Antibody Fv design against a retrotransposon gag domain-containing protein

The starting design is an antibody Fv that sits on a mostly helical surface of a retrotransposon gag domain-containing protein from Dorcoceras hygrometricum. All structures and outcomes described here are model predictions, and none comes from an experiment.

Target sequence: MREMGVVISWESFRTTFHQEYTLESYYNTKEREFVNLVQGNLKVAEYARQFSSLLSYAPHVANQEWTKQSRFLRGLRPDLFQLVLAGSPSNYAEAVDRTIDI

Starting design: VH: QVQLQQSGADLVRPGASVKLSCTASGFDFYDDSMHWVKQRPEQGLEWIGRIILLVDDIKYAPKFQDKATLTADTSSNTAYLQLSSLTSEDTAVYYCGRGNILDSWGQGTTLTVSS VL: DIVMTQSQKLMSTSVGDRVSITCKASQIVSSWLAWYQQKPGQSPKPLIYLASTRHTGVPDRFTGSGSGTDFTLTINNVQSDDLADYFCLQNYRLPHTFGAGTKLELK

Here is the predicted structure of the unmutated complex.
């Protein structure tokens, strides 16, 4: 590890602080988008695409197969949710495959 | 209009490999899944596997795990089935089909493995 | 693997008849059961999915019923165009599996 006596100027501090704040705000926005994501009027494929895109901002969901599957299913329109709940898919990929064309 | 156009018939020698294609039109293959099915007169229809690009997932039936490889090329809207170490048991018609419910089927590719 | 059994290999019928083709699963597949029609030299054509939902364009004389393990495809008012092989598919658990088929022929 290179050890440097870093001189913190007012400009350097302001730039660093702004970058970190902006990045944290972006991630918080994406995490909230994930929490609020539902199929609504979307086709299942579009819902699934948005779900997959936002998963990287919710690692506690992305890393847990059952949680990921459950979150995806709970966001489906009610008639699909009831249908798939009765059929208990084995995992997230199977939940997606069952619902894309229905 | 949804269509799945498969590659033409092929005659190959035992031990070779072959790569069969299935090109989708009328829909974006990325937004669905592609399933592959083998048909022989005496053994009927057998599900080989499926690929889902949306979630980056590929699954195979156990008997095809060491025989088949599924790939896709989104730029050409084409799915591929590669069969390796061909034997006479691989002589069949191979179909691609759209989605879990197989709501559209390709015309089939006849593969003949002959010594 | 879930075994799908179509006990009737061949059924003879007449135009205008009502025919019932059965399919039994070795394990519960809920309603994840589909039916396909195949004529010689052609690829399978979809008829029914989710046990009882007709695909677009399928005549309503084709009806699917059942759930769990016992499923039936009923063809009312059989027409000569209905002479084909009929297969069930379970798409509930991997690997997906097909029945061996039932051939419908004219008496």
């Amino acid at each position: 590890m290179r050890e440097m006596g870093v001189v913190i100027s007012w400009e350097s501090f302001r730039t660093t602080f702004h970058q970190e704040y902006t990045l944290e705000s972006y991630y918080n926005t994406k995490e909230r988008e994930f929490v609020n994501l539902v199929q609504g009027n979307l086709k299942v494929a579009e819902y699934a695409r948005q779900f997959s895109s936002l998963l990287s901002y919710a690692p506690h969901v992305a890393n847990q197969e059952w949680t990921k599957q459950s979150r995806f299913l709970r966001g489906l329109r009610p008639d699909l949710f009831q249908l798939v709940l009765a059929g208990s898919p084995s995992n997230y990929a199977e939940a997606v495959d069952r619902t894309i064309d229905i | 209009q949804v269509q799945l156009q498969q590659s033409g018939a092929d005659l190959v020698r035992p031990g070779a490999s072959v790569k069969l294609s299935c090109t989708a039109s009328g829909f974006d293959f990325y937004d669905d899944s592609m399933h592959w099915v083998k048909q022989r007169p005496e053994q009927g229809l057998e599900w080989i596997g499926r690929i889902i690009l949306l979630v980056d997932d590929i699954k195979y039936a156990p008997k095809f795990q060491d025989k088949a490889t599924l790939t896709a090329d989104t730029s050409s809207n084409t799915a591929y089935l590669q069969l390796s170490s061909l034997t006479s048991e691989d002589t069949a018609v191979y179909y691609c089909g759209r989605g879990n419910i197989l709501d559209s089927w390709g015309q089939g590719t006849t593969l003949t493995v002959s010594s | 693997d879930i075994v799908m059994t179509q006990s009737q290999k061949l059924m003879s019928t007449s135009v205008g008849d009502r025919v019932s083709i059965t399919c039994k699963a070795s394990q519960i597949v809920s309603s994840w059961l589909a039916w396909y029609q195949q004529k010689p030299g052609q690829s399978p054509k979809p008829l029914i999915y989710l046990a009882s939902t007709r695909h677009t364009g399928v005549p309503d004389r084709f009806t699917g019923s059942g759930s769990g393990t016992d499923f039936t495809l009923t063809i009312n008012n059989v027409q000569s165009d209905d002479l084909a092989d009929y297969f069930c598919l379970q798409n509930y658990r991997l690997p997906h599996t097909f029945g061996a088929g039932t051939k419908l022929e004219l008496k």

Binder residues carry the prefix H: (heavy chain) or L: (light chain), and residues without a prefix belong to the target. Numbering is sequential along each chain and follows no antibody scheme.

The heavy chain covers the target helix that runs from Y92 to I100. H:R50 forms salt bridges with E94 and D97, H:S33 and H:H35 hydrogen bond to D97, and H:I52 and H:V55 lie against the helix. H:D31 and H:L54 reach a neighbouring helix around R49, while H:D32 and H:D103 sit near the like-charged D101. The light chain meets R98, I102, L83 and the backbone of G87 and S88. Each trial mutates the template, meaning the best design so far.

Trial 1. The predicted effect of L:W32A is that binding gets much weaker. In the template, this CDR-L1 tryptophan rests against R98 and I102. With alanine, the model cannot place the binder reliably, so there are no new contacts to compare. The broad indole ring probably supplies a surface for the arginine and isoleucine side chains that a methyl group cannot replace. The tryptophan stays.

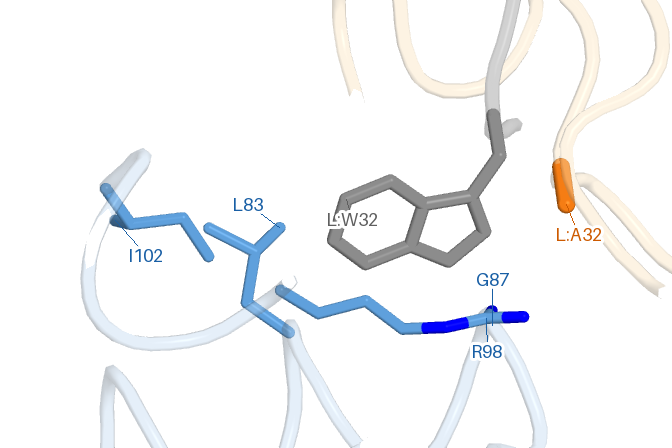
The site of L:W32A with target residues L83, G87, R98 and I102, showing the old side chain in gray, the new one in orange and the target's residues in blue. Each close-up shows one of several predicted models, with close polar atoms joined by dashes; the description keeps to bonds found in a majority of the models.

Trial 2. If H:D31Y + H:I52V goes ahead, the template is predicted to be by far the better binder. In CDR-H1, H:D31 touches A45 and forms a salt bridge with R49, whereas tyrosine only leans on R49. In CDR-H2, the shorter valine keeps the contact with D97 but loses A93. L:R93 gains a hydrogen bond to the G87 backbone. A poorly fitting ring, thinner packing on the helix or both could be responsible, and the pair is dropped.

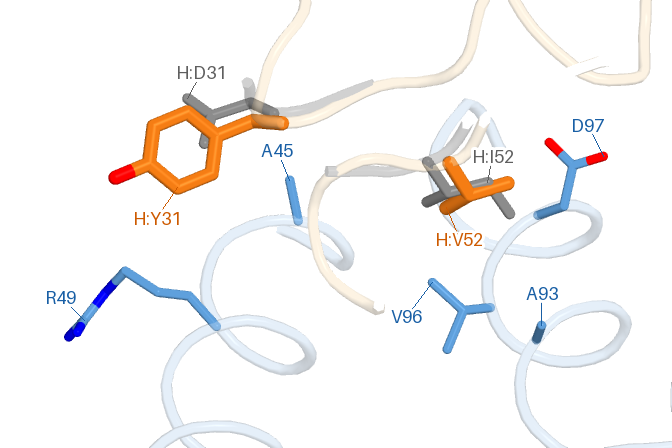
H:D31Y + H:I52V with target residues A45, R49, A93, V96 and D97.

Trial 3. Should L:Y92N be made, recognition of the target is expected to improve. The CDR-L3 tyrosine lies against G87 and hydrogen bonds to its backbone. Asparagine gives up those contacts, keeps the backbone hydrogen bond to R98 and adds a side-chain hydrogen bond to the same arginine. Nearby, L:W32 now reaches V84 and L:R93 bonds to the G87 backbone. A compact, neutral amide seems to suit R98 while letting its neighbours settle against the target. The mutation enters the template.

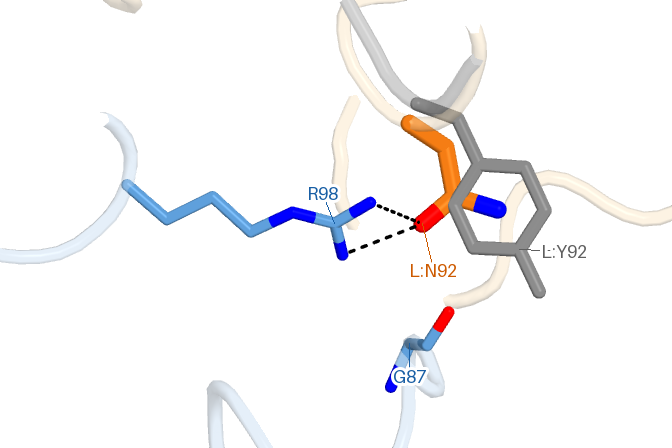
L:Y92N with target residues G87 and R98.

Trial 4. Following H:I101R, the binder is predicted to hold the target about as tightly as the template does. This CDR-H3 position rests against D101 as either isoleucine or arginine. Although the charges are now complementary, no salt bridge appears, and L:L50 loses its contact with I102. The mutation is not kept from this trial.

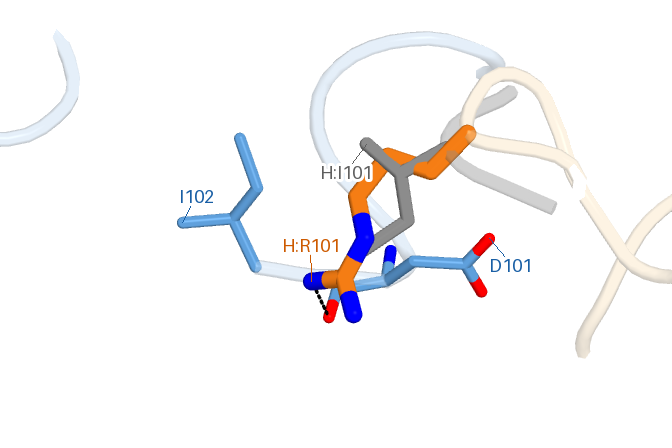
H:I101R with target residues D101 and I102.

Trial 5. Carrying H:D32Y + H:I101R, the binder forms a modelled interaction that is stronger than the template's. Tyrosine at H:32, in CDR-H1, keeps the contact with I100 and removes a negative charge from beside D101. H:R101 now forms hydrogen bonds with D101 that involve the backbone of each residue, and the backbone of H:N100 bonds to D101 too. Elsewhere, H:D28 gains a salt bridge with R49 and H:L54 reaches I100. Since the arginine alone made little difference, the gain probably needs the tyrosine, perhaps through relief of charge repulsion, though the two may act together. Both are carried forward.

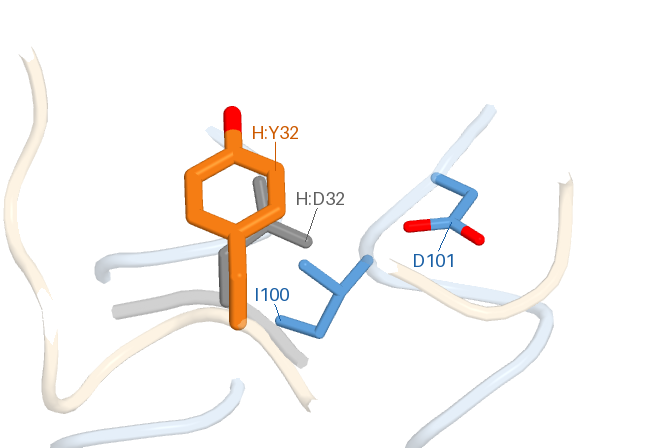
H:D32Y with target residues I100 and D101.

Trial 6. Judged against the template, H:D31N confers no clear change in predicted binding. Asparagine still touches A45 and replaces the salt bridge to R49 with a hydrogen bond. The charge at H:31 therefore looks dispensable, possibly because H:D28 already pairs with R49. The template is unchanged.

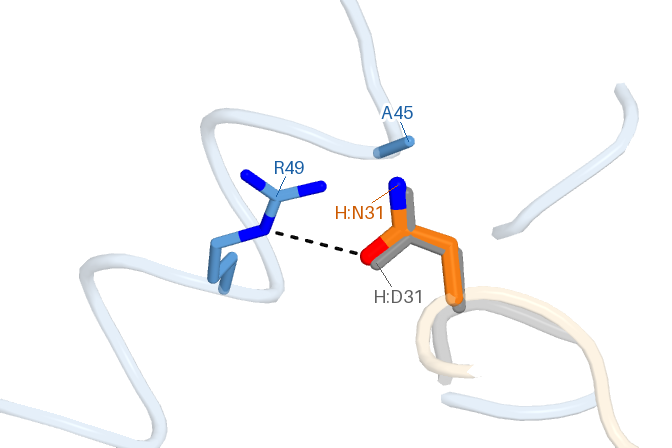
H:D31N with target residues A45 and R49.

Trial 7. The predicted effect of H:L54F + H:G99M is that binding gets weaker. Phenylalanine in CDR-H2 keeps the leucine's contacts with R49, I100 and S52 and adds A48 and V96. In CDR-H3, glycine only grazes D101, while methionine presses against both I100 and D101. H:N100 and L:W32 also gain contacts with D101. However, the salt bridge from H:D28 to R49 disappears, H:V55 leaves A93 and H:N100 leaves R98. The added bulk may push the loops out of their earlier fit, but the cost cannot be assigned to either mutation. Neither is kept.

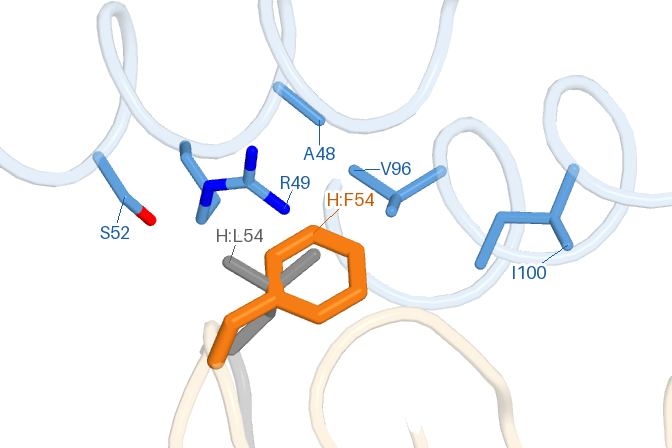
H:L54F with target residues A48, R49, S52, V96 and I100.

Trial 8. If H:N100S goes ahead, the new design is expected roughly to match the template as a binder. The CDR-H3 asparagine lies against D97 and R98. Serine loses those contacts, keeps the backbone hydrogen bond to D101 and adds another through its hydroxyl, while H:H35 loses its bond to D97. The gains and losses appear to cancel, and asparagine stays.

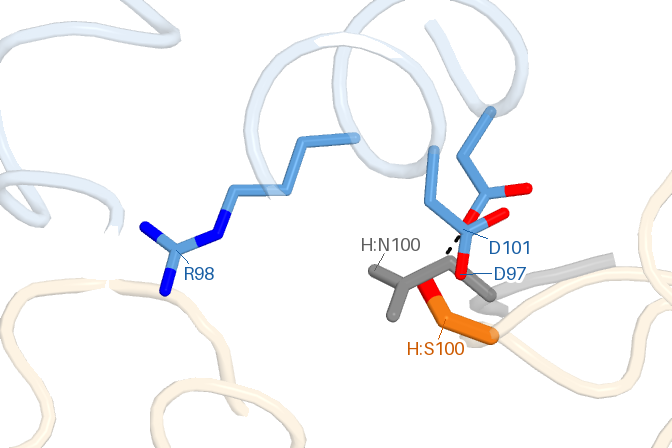
H:N100S with target residues D97, R98 and D101.

Trial 9. Should L:N92E be made, predicted recognition of the target deteriorates. Glutamate keeps the backbone hydrogen bond to R98 and touches G87, but it loses the side-chain hydrogen bond and forms no salt bridge in its place. A carboxylate is costly to strip of water, and it may suit this spot less well than a neutral amide. The template keeps L:N92.

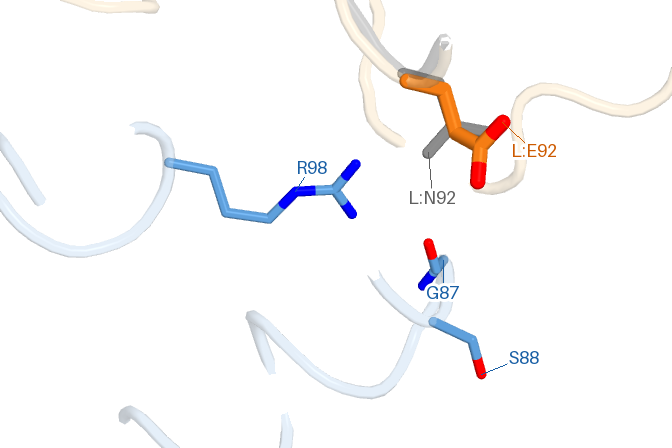
L:N92E with target residues G87, S88 and R98.

Trial 10. Following H:D31V, the binder is predicted to grip the target more tightly. Valine gives up the salt bridge with R49 but stays against A45 and R49 and also reaches I100. H:L54 gains packing against S52 and leaves I100, H:I52 leaves A93, and H:H35 loses its hydrogen bond to D97. Because asparagine brought no gain here, removing the charge is unlikely to be the whole explanation. A small, branched, nonpolar side chain probably fits well among A45, I100 and the aliphatic stem of R49. The mutation joins the template.

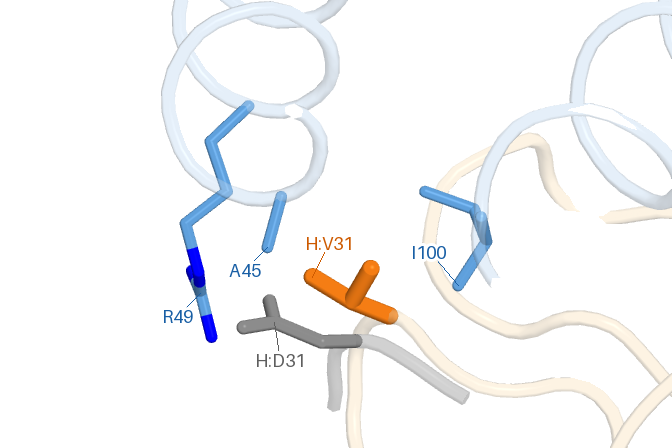
H:D31V with target residues A45, R49 and I100.

Trial 11. With H:I52F + L:L50I, the modelled interaction is about as strong as the template's. Phenylalanine at H:52 adds V96 to the existing contact with D97, and isoleucine in CDR-L2 touches L83 as well as I102. H:H35 regains its bond to D97, but H:Y32 loses contact with D101 and H:L54 with R49. The extra nonpolar packing seems to be offset by these losses, and the pair is set aside.

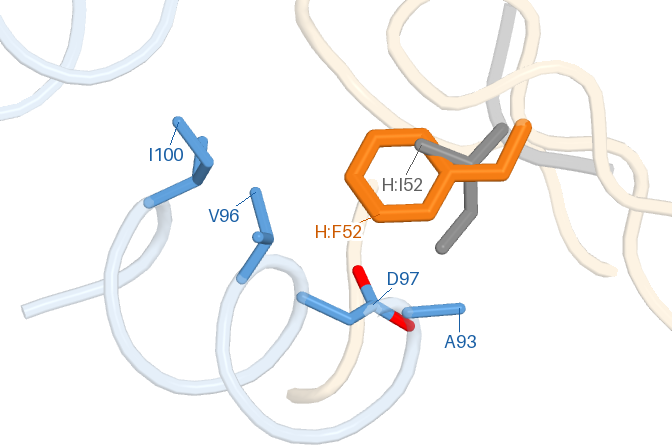
H:I52F with target residues A93, V96, D97 and I100.

Trial 12. Compared with the template, H:D28E + L:N92E diminishes predicted binding. The longer acid at H:28, in CDR-H1, preserves the salt bridge with R49, though H:L54 loses contact with that residue. L:E92 again touches G87 and keeps the backbone bond, and this time it forms a salt bridge with R98 in place of the asparagine's hydrogen bond. The result agrees with trial 9, but a cost from H:D28E cannot be excluded. Both mutations are dropped.

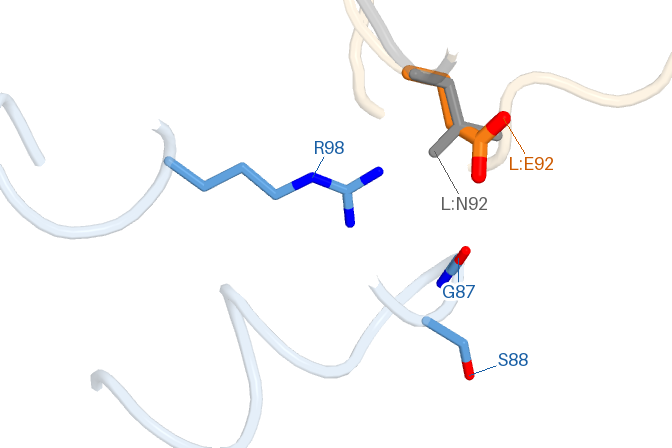
L:N92E with target residues G87, S88 and R98.

Trial 13. The expected effect of H:Y30E is that binding gets neither stronger nor weaker. The CDR-H1 tyrosine lies against R49, and glutamate exchanges that contact for a salt bridge. With H:D28 already paired to this arginine, another acid may be worth no more than the ring it replaces. The tyrosine stays.

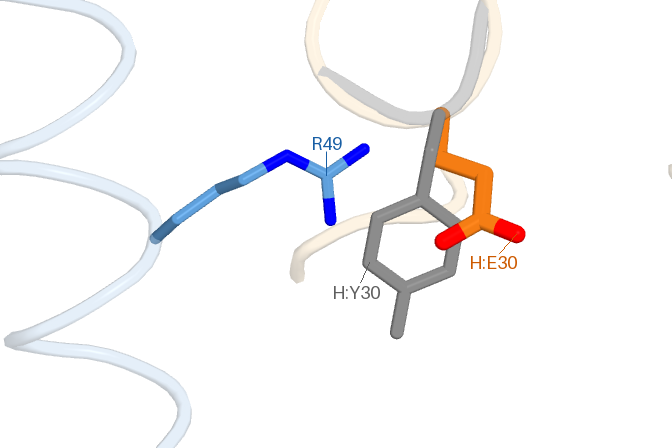
H:Y30E with target residue R49.

Trial 14. If L:N92D goes ahead, the template is expected to remain the better binder. Aspartate has nearly the shape of asparagine, keeps the backbone hydrogen bond and forms a salt bridge with R98. H:I52 regains A93, but H:Y32 loses D101, H:N100 loses R98 and L:L50 loses I102. Together with the glutamate trials, this suggests that negative charge suits L:92 poorly even when it pairs with the arginine. L:N92 is retained.

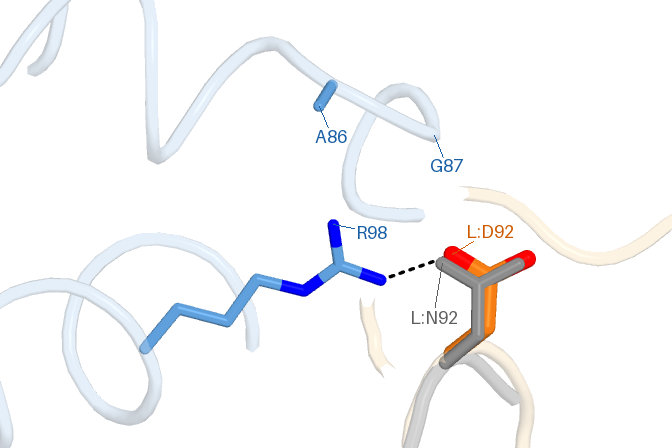
L:N92D with target residues A86, G87 and R98.

Trial 15. Should L:L50I be made, predicted recognition continues essentially unaltered. Leucine and isoleucine both rest against I102, and the L83 contact seen in trial 11 does not appear. These similar nonpolar side chains seem interchangeable here, and the template keeps leucine.

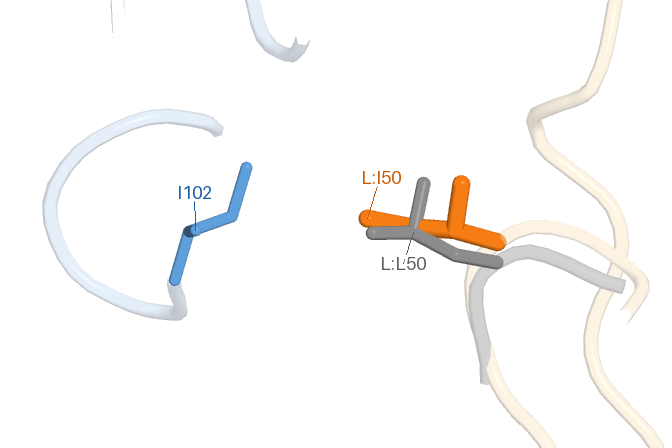
L:L50I with target residue I102.

Trial 16. Following H:D28E + L:R93N, the binder is predicted to hold the target less tightly. H:E28 keeps the salt bridge with R49, but H:V31 and H:L54 both lose contact with that arginine. In CDR-L3, L:R93 hydrogen bonds to the backbone of G87 and S88 despite sitting near the like-charged R98, whereas asparagine makes no lasting contact with the target. Losing those bonds may outweigh the relief from repulsion, although the looser packing around R49 could also be responsible. Neither mutation is kept.

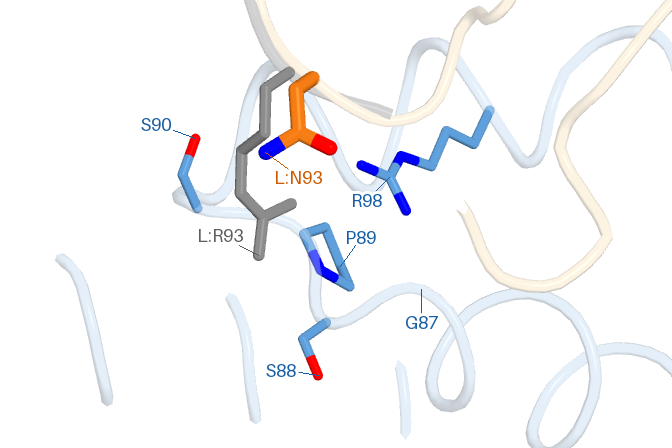
L:R93N with target residues G87, S88, P89, S90 and R98.

The best design overall is the template from trial 10, which carries H:D31V + H:D32Y + H:I101R + L:Y92N. It is predicted to bind far better than the starting design, and its interface is modelled with confidence.

Final design: VH: QVQLQQSGADLVRPGASVKLSCTASGFDFYVYSMHWVKQRPEQGLEWIGRIILLVDDIKYAPKFQDKATLTADTSSNTAYLQLSSLTSEDTAVYYCGRGNRLDSWGQGTTLTVSS VL: DIVMTQSQKLMSTSVGDRVSITCKASQIVSSWLAWYQQKPGQSPKPLIYLASTRHTGVPDRFTGSGSGTDFTLTINNVQSDDLADYFCLQNNRLPHTFGAGTKLELK

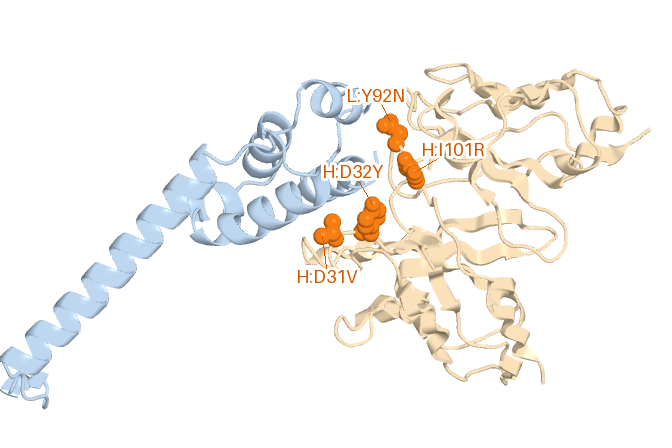
The whole final complex, with the target in pale blue, the binder in pale orange and the side chains that differ from the start as orange spheres.

The predictions favor a binder that surrounds R98 with a large aromatic at L:32 and a neutral amide at L:92. Around A45, R49 and I100, they favor a small nonpolar side chain at H:31, with H:D28 supplying the charge partner for R49. Near D101, they favor tyrosine at H:32 together with arginine at H:101.

The final model also keeps H:R50 paired with E94 and D97, H:S33 bonded to D97, H:V55 against the helix and L:R93 bonded to the G87 and S88 backbone, although none of these was mutated alone. There is some latitude at H:30, H:100 and L:50, where the substitutions tried leave predicted binding about the same.

The predictions argue against cutting L:W32 down to alanine and against placing an acid at L:92. They also disfavor the pairs H:D31Y + H:I52V, H:L54F + H:G99M and H:D28E + L:R93N, without showing which member of each is responsible. On this target, they favor side chains that fit and preserve their neighbours' contacts over added bulk or an extra salt bridge.